Side-chain swaps in a nanobody against an FHA domain-containing protein

The target, an FHA domain-containing protein from Gammaproteobacteria: MAEGSLCPILELRCQGKVLGRYSLEPFHSLSIGRDPGNPIVVNDPAISRHHAEIFTLSTQRRDVVIKDLGSTNGTRVRGQRIERQILEIGDVIQLGSHELVLVRS

The starting nanobody, numbered sequentially along the chain rather than by an antibody scheme: QVQLAETGGGLVQPGGARTLSCAASESLRNFLVIGWYRQAPGKPRELVAEITSDGSTNYGDSLKGRFTISRDNAANTVNLQMNNLAPEDTALYYCNALWDGGIRVRYYWGQGTQVTVSS

Predicted structure:
């Protein structure tokens, strides 16, 4: 099932280099943080161990949402501190010296 | 931990109707989306119906308007009314929810309830 089963893709970058790509699979969420148990590990001193989480609202609506998990320094999208935010393709999540970019929804 | 319990399955004659119910161990207010999926032997799991926290509904393409999802806040259940059942509707029906507990957002599945439509 390849063609009709598109998953959102998050791309982790640092200083212009792509460090990883993460697929938001159906019925899964992706947490972000310094803790090695996170699906998206960001090794950055500005980032909490359990910092934020990305998920979809439904498999058909494809609204990709990021939620801050009570992080110390907060989560920023387009320069604004957010608690919960629907992402658009091309949105950049600021993570210290790192960026996480929604490249497909 | 969120628990989802499905009831209402069983044997049904073609053309018959049945209501499935999904009881949640947590308030429906904390679910971002909750709904029904089904899986027949040898086939992939497919969406039957889902309802979001704002009341919006989505239905699987193959249902031909025969199924209706609704929320019963007093009973803390999400119900699936199935009408004009046919043998192709035979499947294990699962409840699935995206739950927002504040510090964690997670998907949960029920154990499933079997609906069997005799030919």
């Amino acid at each position: 099932m390849a063609e009709g089963s598109l998953c959102p893709i998050l791309e982790l970058r640092c200083q212009g280099k792509v460090l990883g790509r993460y697929s938001l699979e159906p019925f899964h969420s992706l947490s972000i943080g310094r803790d090695p148990g996170n699906p998206i590990v960001v090794n950055d001193p500005a980032i909490s161990r359990h910092h934020a989480e990305i998920f979809t609202l439904s498999t058909q609506r494809r609204d990709v949402v990021i939620k801050d998990l009570g992080s110390t320094n907060g989560t920023r999208v387009r320069g604004q501190r957010i608690e919960r935010q629907i992402l658009e393709i091309g949105d950049v999540i600021q993570l210290g010296s790192h960026e996480l970019v929604l490249v497909r929804s | 931990q969120v628990q989802l319990a499905e009831t209402g399955g069983g044997l049904v004659q073609p053309g018959g109707a049945r209501t499935l119910s999904c009881a949640a161990s947590e308030s429906l207010r904390n679910f971002l989306v909750i709904g029904w999926y089904r899986q027949a032997p040898g086939k992939p799991r497919e969406l039957v119906a889902e309802i979001t926290s704002d009341g919006s509904t989505n239905y699987g393409d193959s249902l031909k308007g025969r199924f209706t999802i609704s929320r019963d806040n007093a009973a803390n259940t999400v119900n699936l009314q199935m009408n004009n059942l046919a043998p192709e509707d035979t499947a294990l029906y699962y409840c699935n929810a995206l739950w927002d507990g504040g510090i964690r957002v997670r998907y949960y599945w029920g154990q499933g309830t079997q609906v069997t439509v005799s030919s």

Every structure and outcome here is computed, and none has been confirmed by experiment.

1. The first design combines D54L in CDR2 with D100Y in CDR3, and is predicted to impair binding severely. In the starting nanobody, our initial reference, D54 has no consistent partner, while D100 lies against target K67 and forms salt bridges with it and target R84. The variant cannot be placed reliably on the target. Losing the negative charge beside those basic residues is a plausible cause, though the swaps are not tested separately.

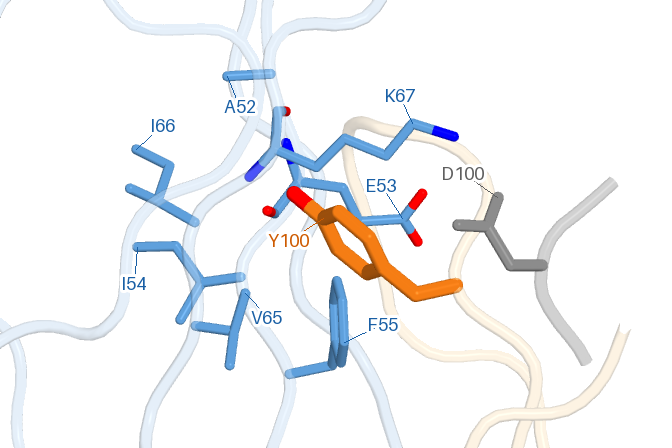
D100Y, with the variant overlaid on the earlier pose near target E53, F55 and K67; old side chains are gray, new ones orange and target residues blue. The close-ups each come from a single predicted structure, whose polar contacts are dashed; the text counts only contacts that most of the models share.

2. G102P, in CDR3, leaves the score essentially unchanged. The glycine only grazes target K67 and L69, and proline makes no lasting contact. Elsewhere, binder N58 and R104 settle against target R61 and E53, respectively. Binder D100 loses its packing with target K67, and the hydrogen bonds from binder V105 to target S29 and binder Y107 to target T56 disappear. These changes may cancel out, and the reference stays.

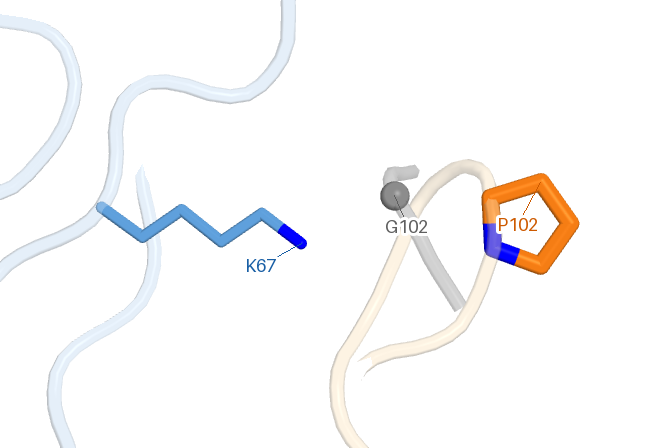
G102P beside target K67.

3. Together, the CDR3 swaps D100Q and R106A are far inferior by the score. Binder D100 had its salt bridges to target K67 and R84, whereas R106 only brushed target S29. The new complex is too uncertain to read contacts from. Glutamine is polar but cannot supply aspartate's charge, which again casts suspicion on position 100, although the alanine may contribute.

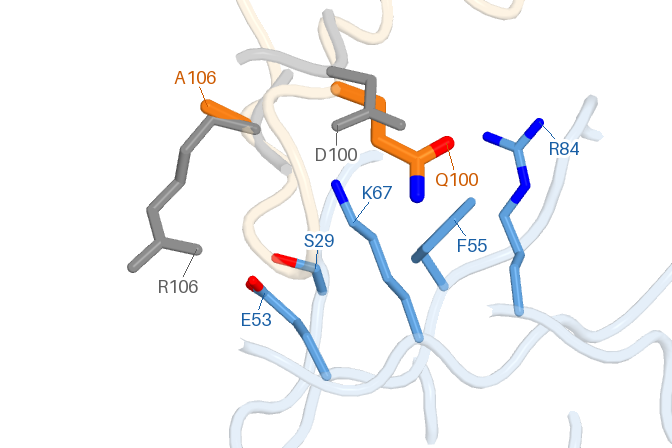
D100Q and R106A, with the variant overlaid on the earlier pose near target S29, E53, K67 and R84.

4. I103R, also in CDR3, is predicted to improve binding. Isoleucine makes glancing contact with target L69, and arginine is similarly loose against L69 and G70. No new salt bridge appears, so the contacts do not explain the gain. A charged side chain may simply suit this peripheral position better than a hydrophobic one with little to bury itself against. This design becomes the reference.

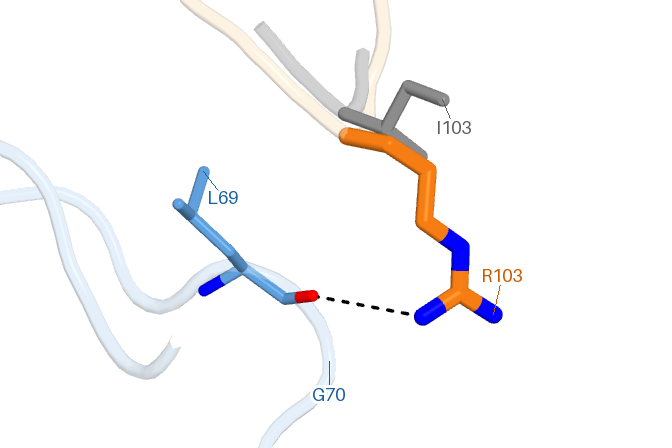
I103R near target L69 and G70.

5. With E50T in CDR2, the design is inferior by the score. Glutamate rests against target S58 and hydrogen bonds to it, while the shorter threonine bonds to target D63 in a shifted pose. Binder N58 also bonds to D63, and binder T52 and L98 meet target I86 and V65, respectively. However, binder L32 leaves target F55, and binder V105 loses its backbone hydrogen bonds to target S29 and E53. Glutamate's reach probably helps hold the original arrangement, so E50 stays.

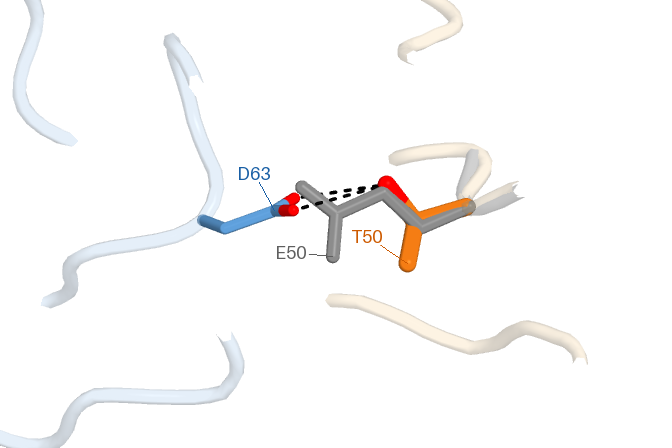
E50T and target D63, with the old binder overlaid on the new pose.

6. The CDR3 swap R106Y is predicted to impair binding. In the current reference, R106 forms a salt bridge with E53 on a target strand, and tyrosine finds no regular partner. Binder R104 takes over the bridge, while the backbone bond from binder V105 to target S29 is lost. The replacement pairing may not fully compensate in this version of the loop. The reference keeps R106.

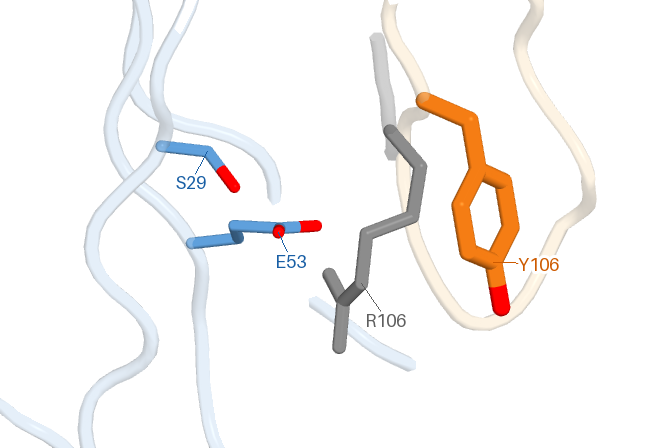
R106Y near target S29 and E53.

7. G102D makes no appreciable difference to the score. In this reference the glycine backbone hydrogen bonds to target K67. Aspartate does not engage the target, but the backbone of binder R103 picks up that bond, and binder R104 pairs with target E53 and leans on L69. As in design 2, binder D100 loses its K67 packing, V105 its bond to target S29, and Y107 a bond to target T56. The loop seems able to trade contacts at little cost, and the swap is not kept.

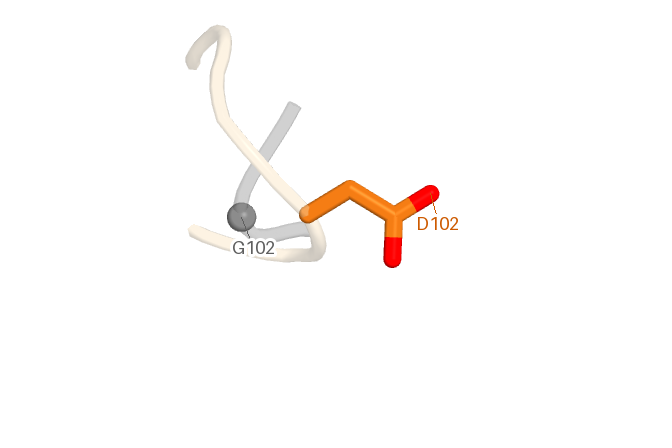
G102D with the old binder overlaid on the new pose, and no target residue close enough to draw.

8. Trying G102F also gives about the same score as the reference. Glycine's backbone bond to target K67 gives way to faint contact between the phenylalanine and target K67 and L69. An aromatic ring usually needs a surface to bury against, and it apparently finds little here. Glycine stays.

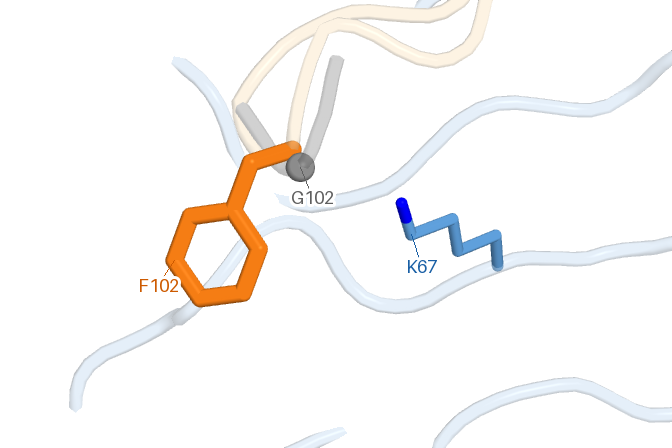
G102F beside target K67.

9. Pairing T52F in CDR2 with Y107W in CDR3 is predicted to improve binding. T52 had no stable contact, but phenylalanine lies against L57, S58 and R61 in a target loop. Y107 touched target F27 and H28 and hydrogen bonded to T56; tryptophan gives up that bonding, keeps F27 and H28, and adds L57. Binder S56 gains a hydrogen bond to target R61, while binder N96 leaves target F27 and binder D100 loses its bridge to target R84. Better aromatic coverage of L57 is a likely explanation, but neither swap can take the credit alone. Both enter the reference.

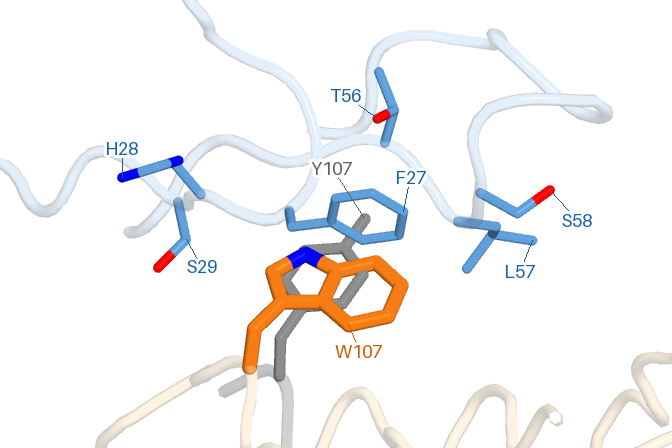
Y107W among target F27, H28, T56 and L57.

10. G102S combined with R106Y scores level with the reference. Position 102 goes from skimming target K67 and L69 to skimming only K67, and tyrosine again gives up R106's salt bridge to target E53. Binder D100 regains target R84 but loses its packing with K67, to which the backbones of binder G101 and R103 now bond. Binder V105 loses its bond to target S29 and its packing with E53. The cost of R106Y seen in design 6 therefore seems to depend on context. Neither swap is kept.

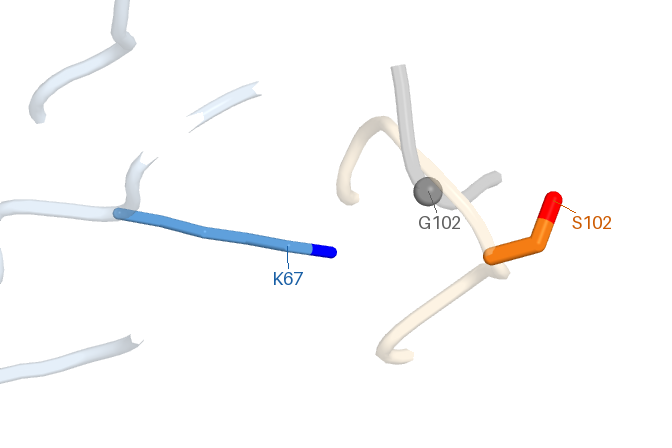
G102S beside target K67.

11. F52W is predicted to impair binding sharply. Phenylalanine contacts target L57, S58 and R61, whereas tryptophan retains only L57 and R61. Binder L32 also loses touch with L57. The larger ring system probably fits this loop less well and disturbs neighboring packing, although the contact changes look modest for so large a drop. F52 remains.

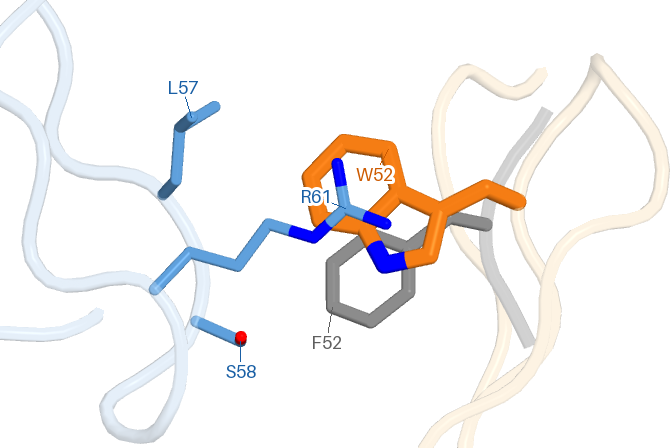
F52W against target L57, S58 and R61.

12. By the score, V105Y in CDR3 is much inferior to the reference. Valine sits against the target strand residues E53 and F55, with its backbone hydrogen bonded to target S29 and E53. With tyrosine, no trustworthy binding arrangement emerges. A residue held this close by its backbone likely has little room for a long aromatic side chain, so valine stays.

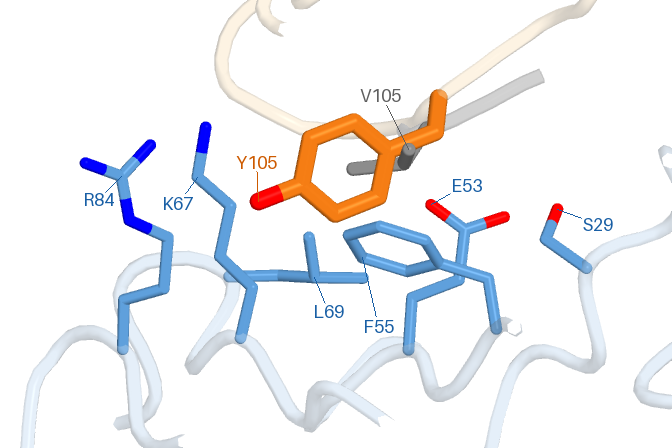
V105Y among target S29, E53, F55 and K67.

13. G102P, now made alongside F52, R103 and W107, is superior by the score. Glycine lightly touches target K67 and L69, and proline just L69. The more telling changes are next door: binder D100 recovers its salt bridge to target R84 while losing its packing with K67, and binder G101 gains a backbone bond to K67. Proline restricts the backbone and may steady a useful loop shape. It was neutral in design 2, so any such benefit depends on the surrounding sequence. This is the new reference.

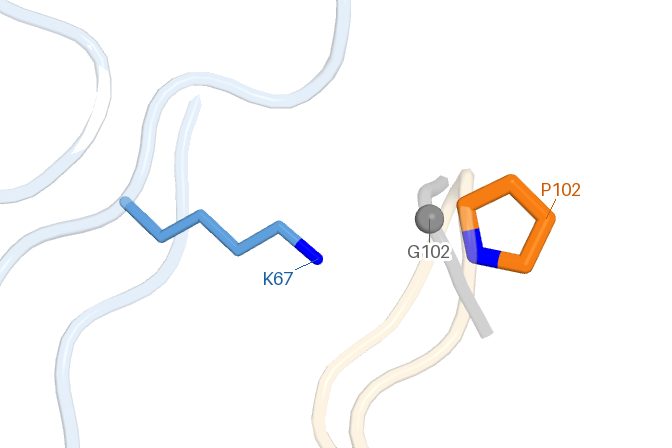
G102P near target K67.

14. Repeating F52W with P102 in place gives a design that is inferior by the score. Tryptophan again holds target L57 and R61 but lacks phenylalanine's contact with S58. Binder L32 also separates from target F55 and L57, and binder L98 from L57. The penalty is smaller than in design 11, but both results suggest that extra bulk here disrupts the shared hydrophobic packing. The reference is unchanged.

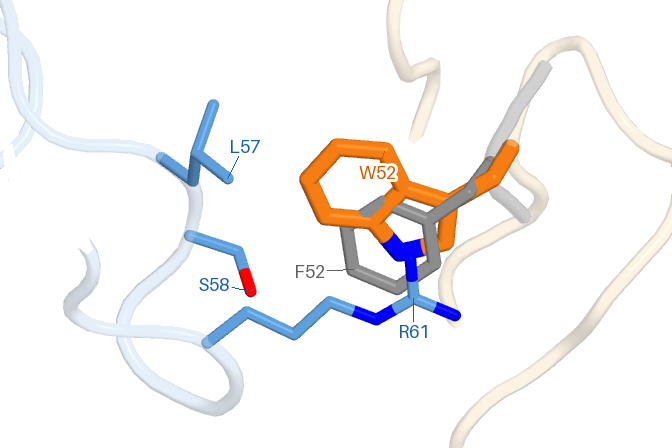
F52W beside target L57, S58 and R61.

15. W107I brings a large predicted impairment of binding. Tryptophan spans target F27, H28, L57 and S58, while isoleucine reaches only F27. Binder F52 loses target S58, and binder V105 its bond to target S29. New contacts from binder N58 to target R61 and from the binder R103 backbone to target K67 do not make up for this. Hydrophobicity alone seems insufficient where a broad ring can span neighboring target loops. W107 is retained.

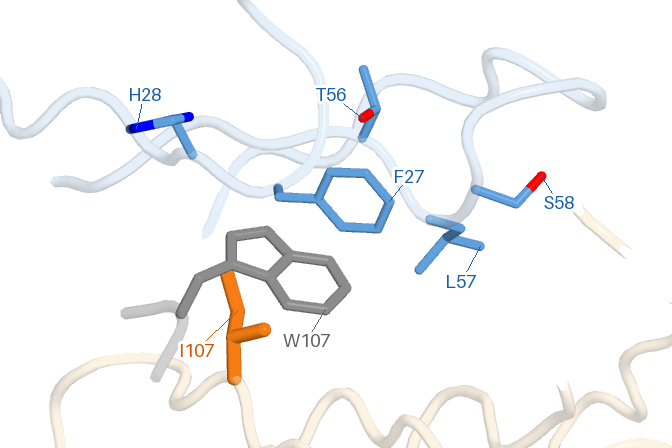
W107I among target F27, H28, L57 and S58.

16. The CDR3 pair L98N and R103F scores far below the reference. Leucine covers target F55 and L57, but asparagine keeps only F55. Arginine's marginal contacts with target H50 and L69 vanish with phenylalanine. Binder V105 loses its backbone bonds to target S29 and E53 and its E53 packing, while binder L32, N96 and R106 gain target R84, F27 and E53, respectively. A polar amide on a hydrophobic patch and an unburied ring could each be costly, and this design cannot separate them. Both are dropped.

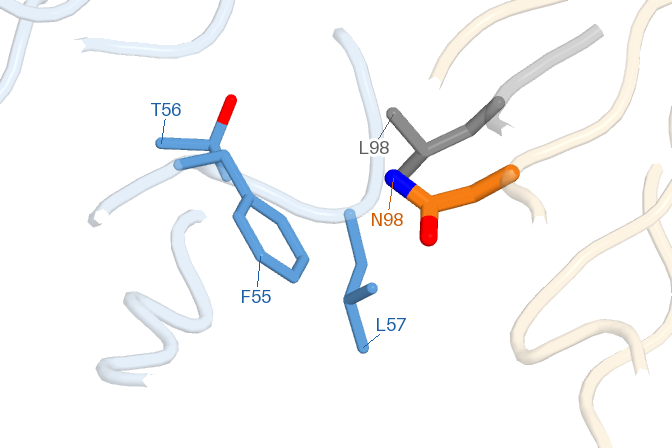
L98N near target F55, T56 and L57.

17. On its own, D100T is predicted to impair binding heavily. Aspartate forms salt bridges with K67 and R84 on the target's strands, and threonine scarcely reaches either. This isolates a position that designs 1 and 3 changed only in combination. Tyrosine, glutamine and threonine differ in size and shape but are all uncharged, so the missing negative charge is the simplest common explanation. D100 stays.

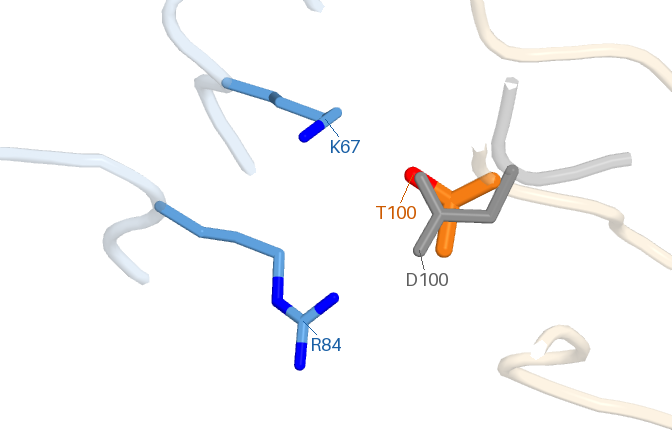
D100T facing target K67 and R84.

18. L32R, in CDR1, is inferior by the score. Leucine nestles against target F55 and L57. Arginine keeps L57 but loses F55 and brings its positive charge close to target R84, while binder F52 loses contact with target S58. Poorer hydrophobic packing and charge repulsion probably both contribute, and leucine is kept.

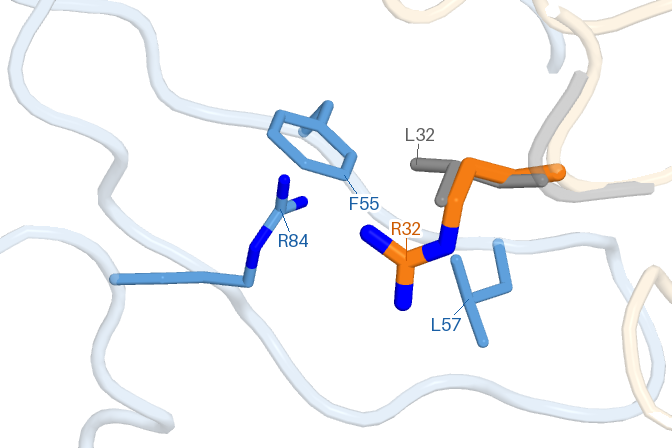
L32R near target F55, L57 and R84.

The best design overall is number 13, carrying T52F, G102P, I103R and Y107W. It is far superior to the start by the score, and its interface is predicted with confidence.

Its sequence: QVQLAETGGGLVQPGGARTLSCAASESLRNFLVIGWYRQAPGKPRELVAEIFSDGSTNYGDSLKGRFTISRDNAANTVNLQMNNLAPEDTALYYCNALWDGPRRVRWYWGQGTQVTVSS

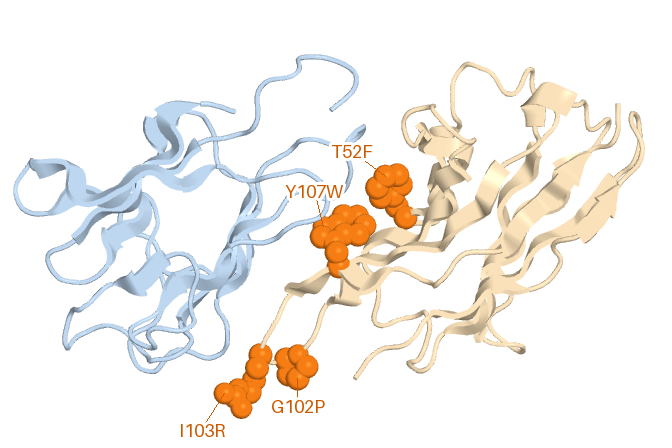
The whole final complex, with the target pale blue, the binder pale orange and the side chains that differ from the start as orange spheres.

For this target, the predictions favor close hydrophobic coverage of F27, F55 and L57. On the binder, that means leucine at 32 and 98, phenylalanine at 52 and a broad aromatic such as tryptophan at 107. Framework residues Y37 and W109 also meet target F27, and L47 meets target Q60, though none of these was varied.

The favored polar contacts are an aspartate at binder 100 facing target K67 and R84, a glutamate at 50 reaching target S58, and a compact valine at 105 whose backbone bonds to target S29 and E53. In the final model, binder R104 also pairs with target E53, and binder S56 bonds to target R61. At the margin, arginine is preferred to isoleucine at 103. Position 102 is tolerant, with proline helping only in the later background.

The predictions argue against removing the charge at binder 100, enlarging 52 or 105, shortening 50, replacing the ring at 107 with isoleucine, or putting a positive charge at 32 beside target R84. They also counsel caution with tyrosine at 106 and with a polar residue at 98, although the latter was tested only in combination.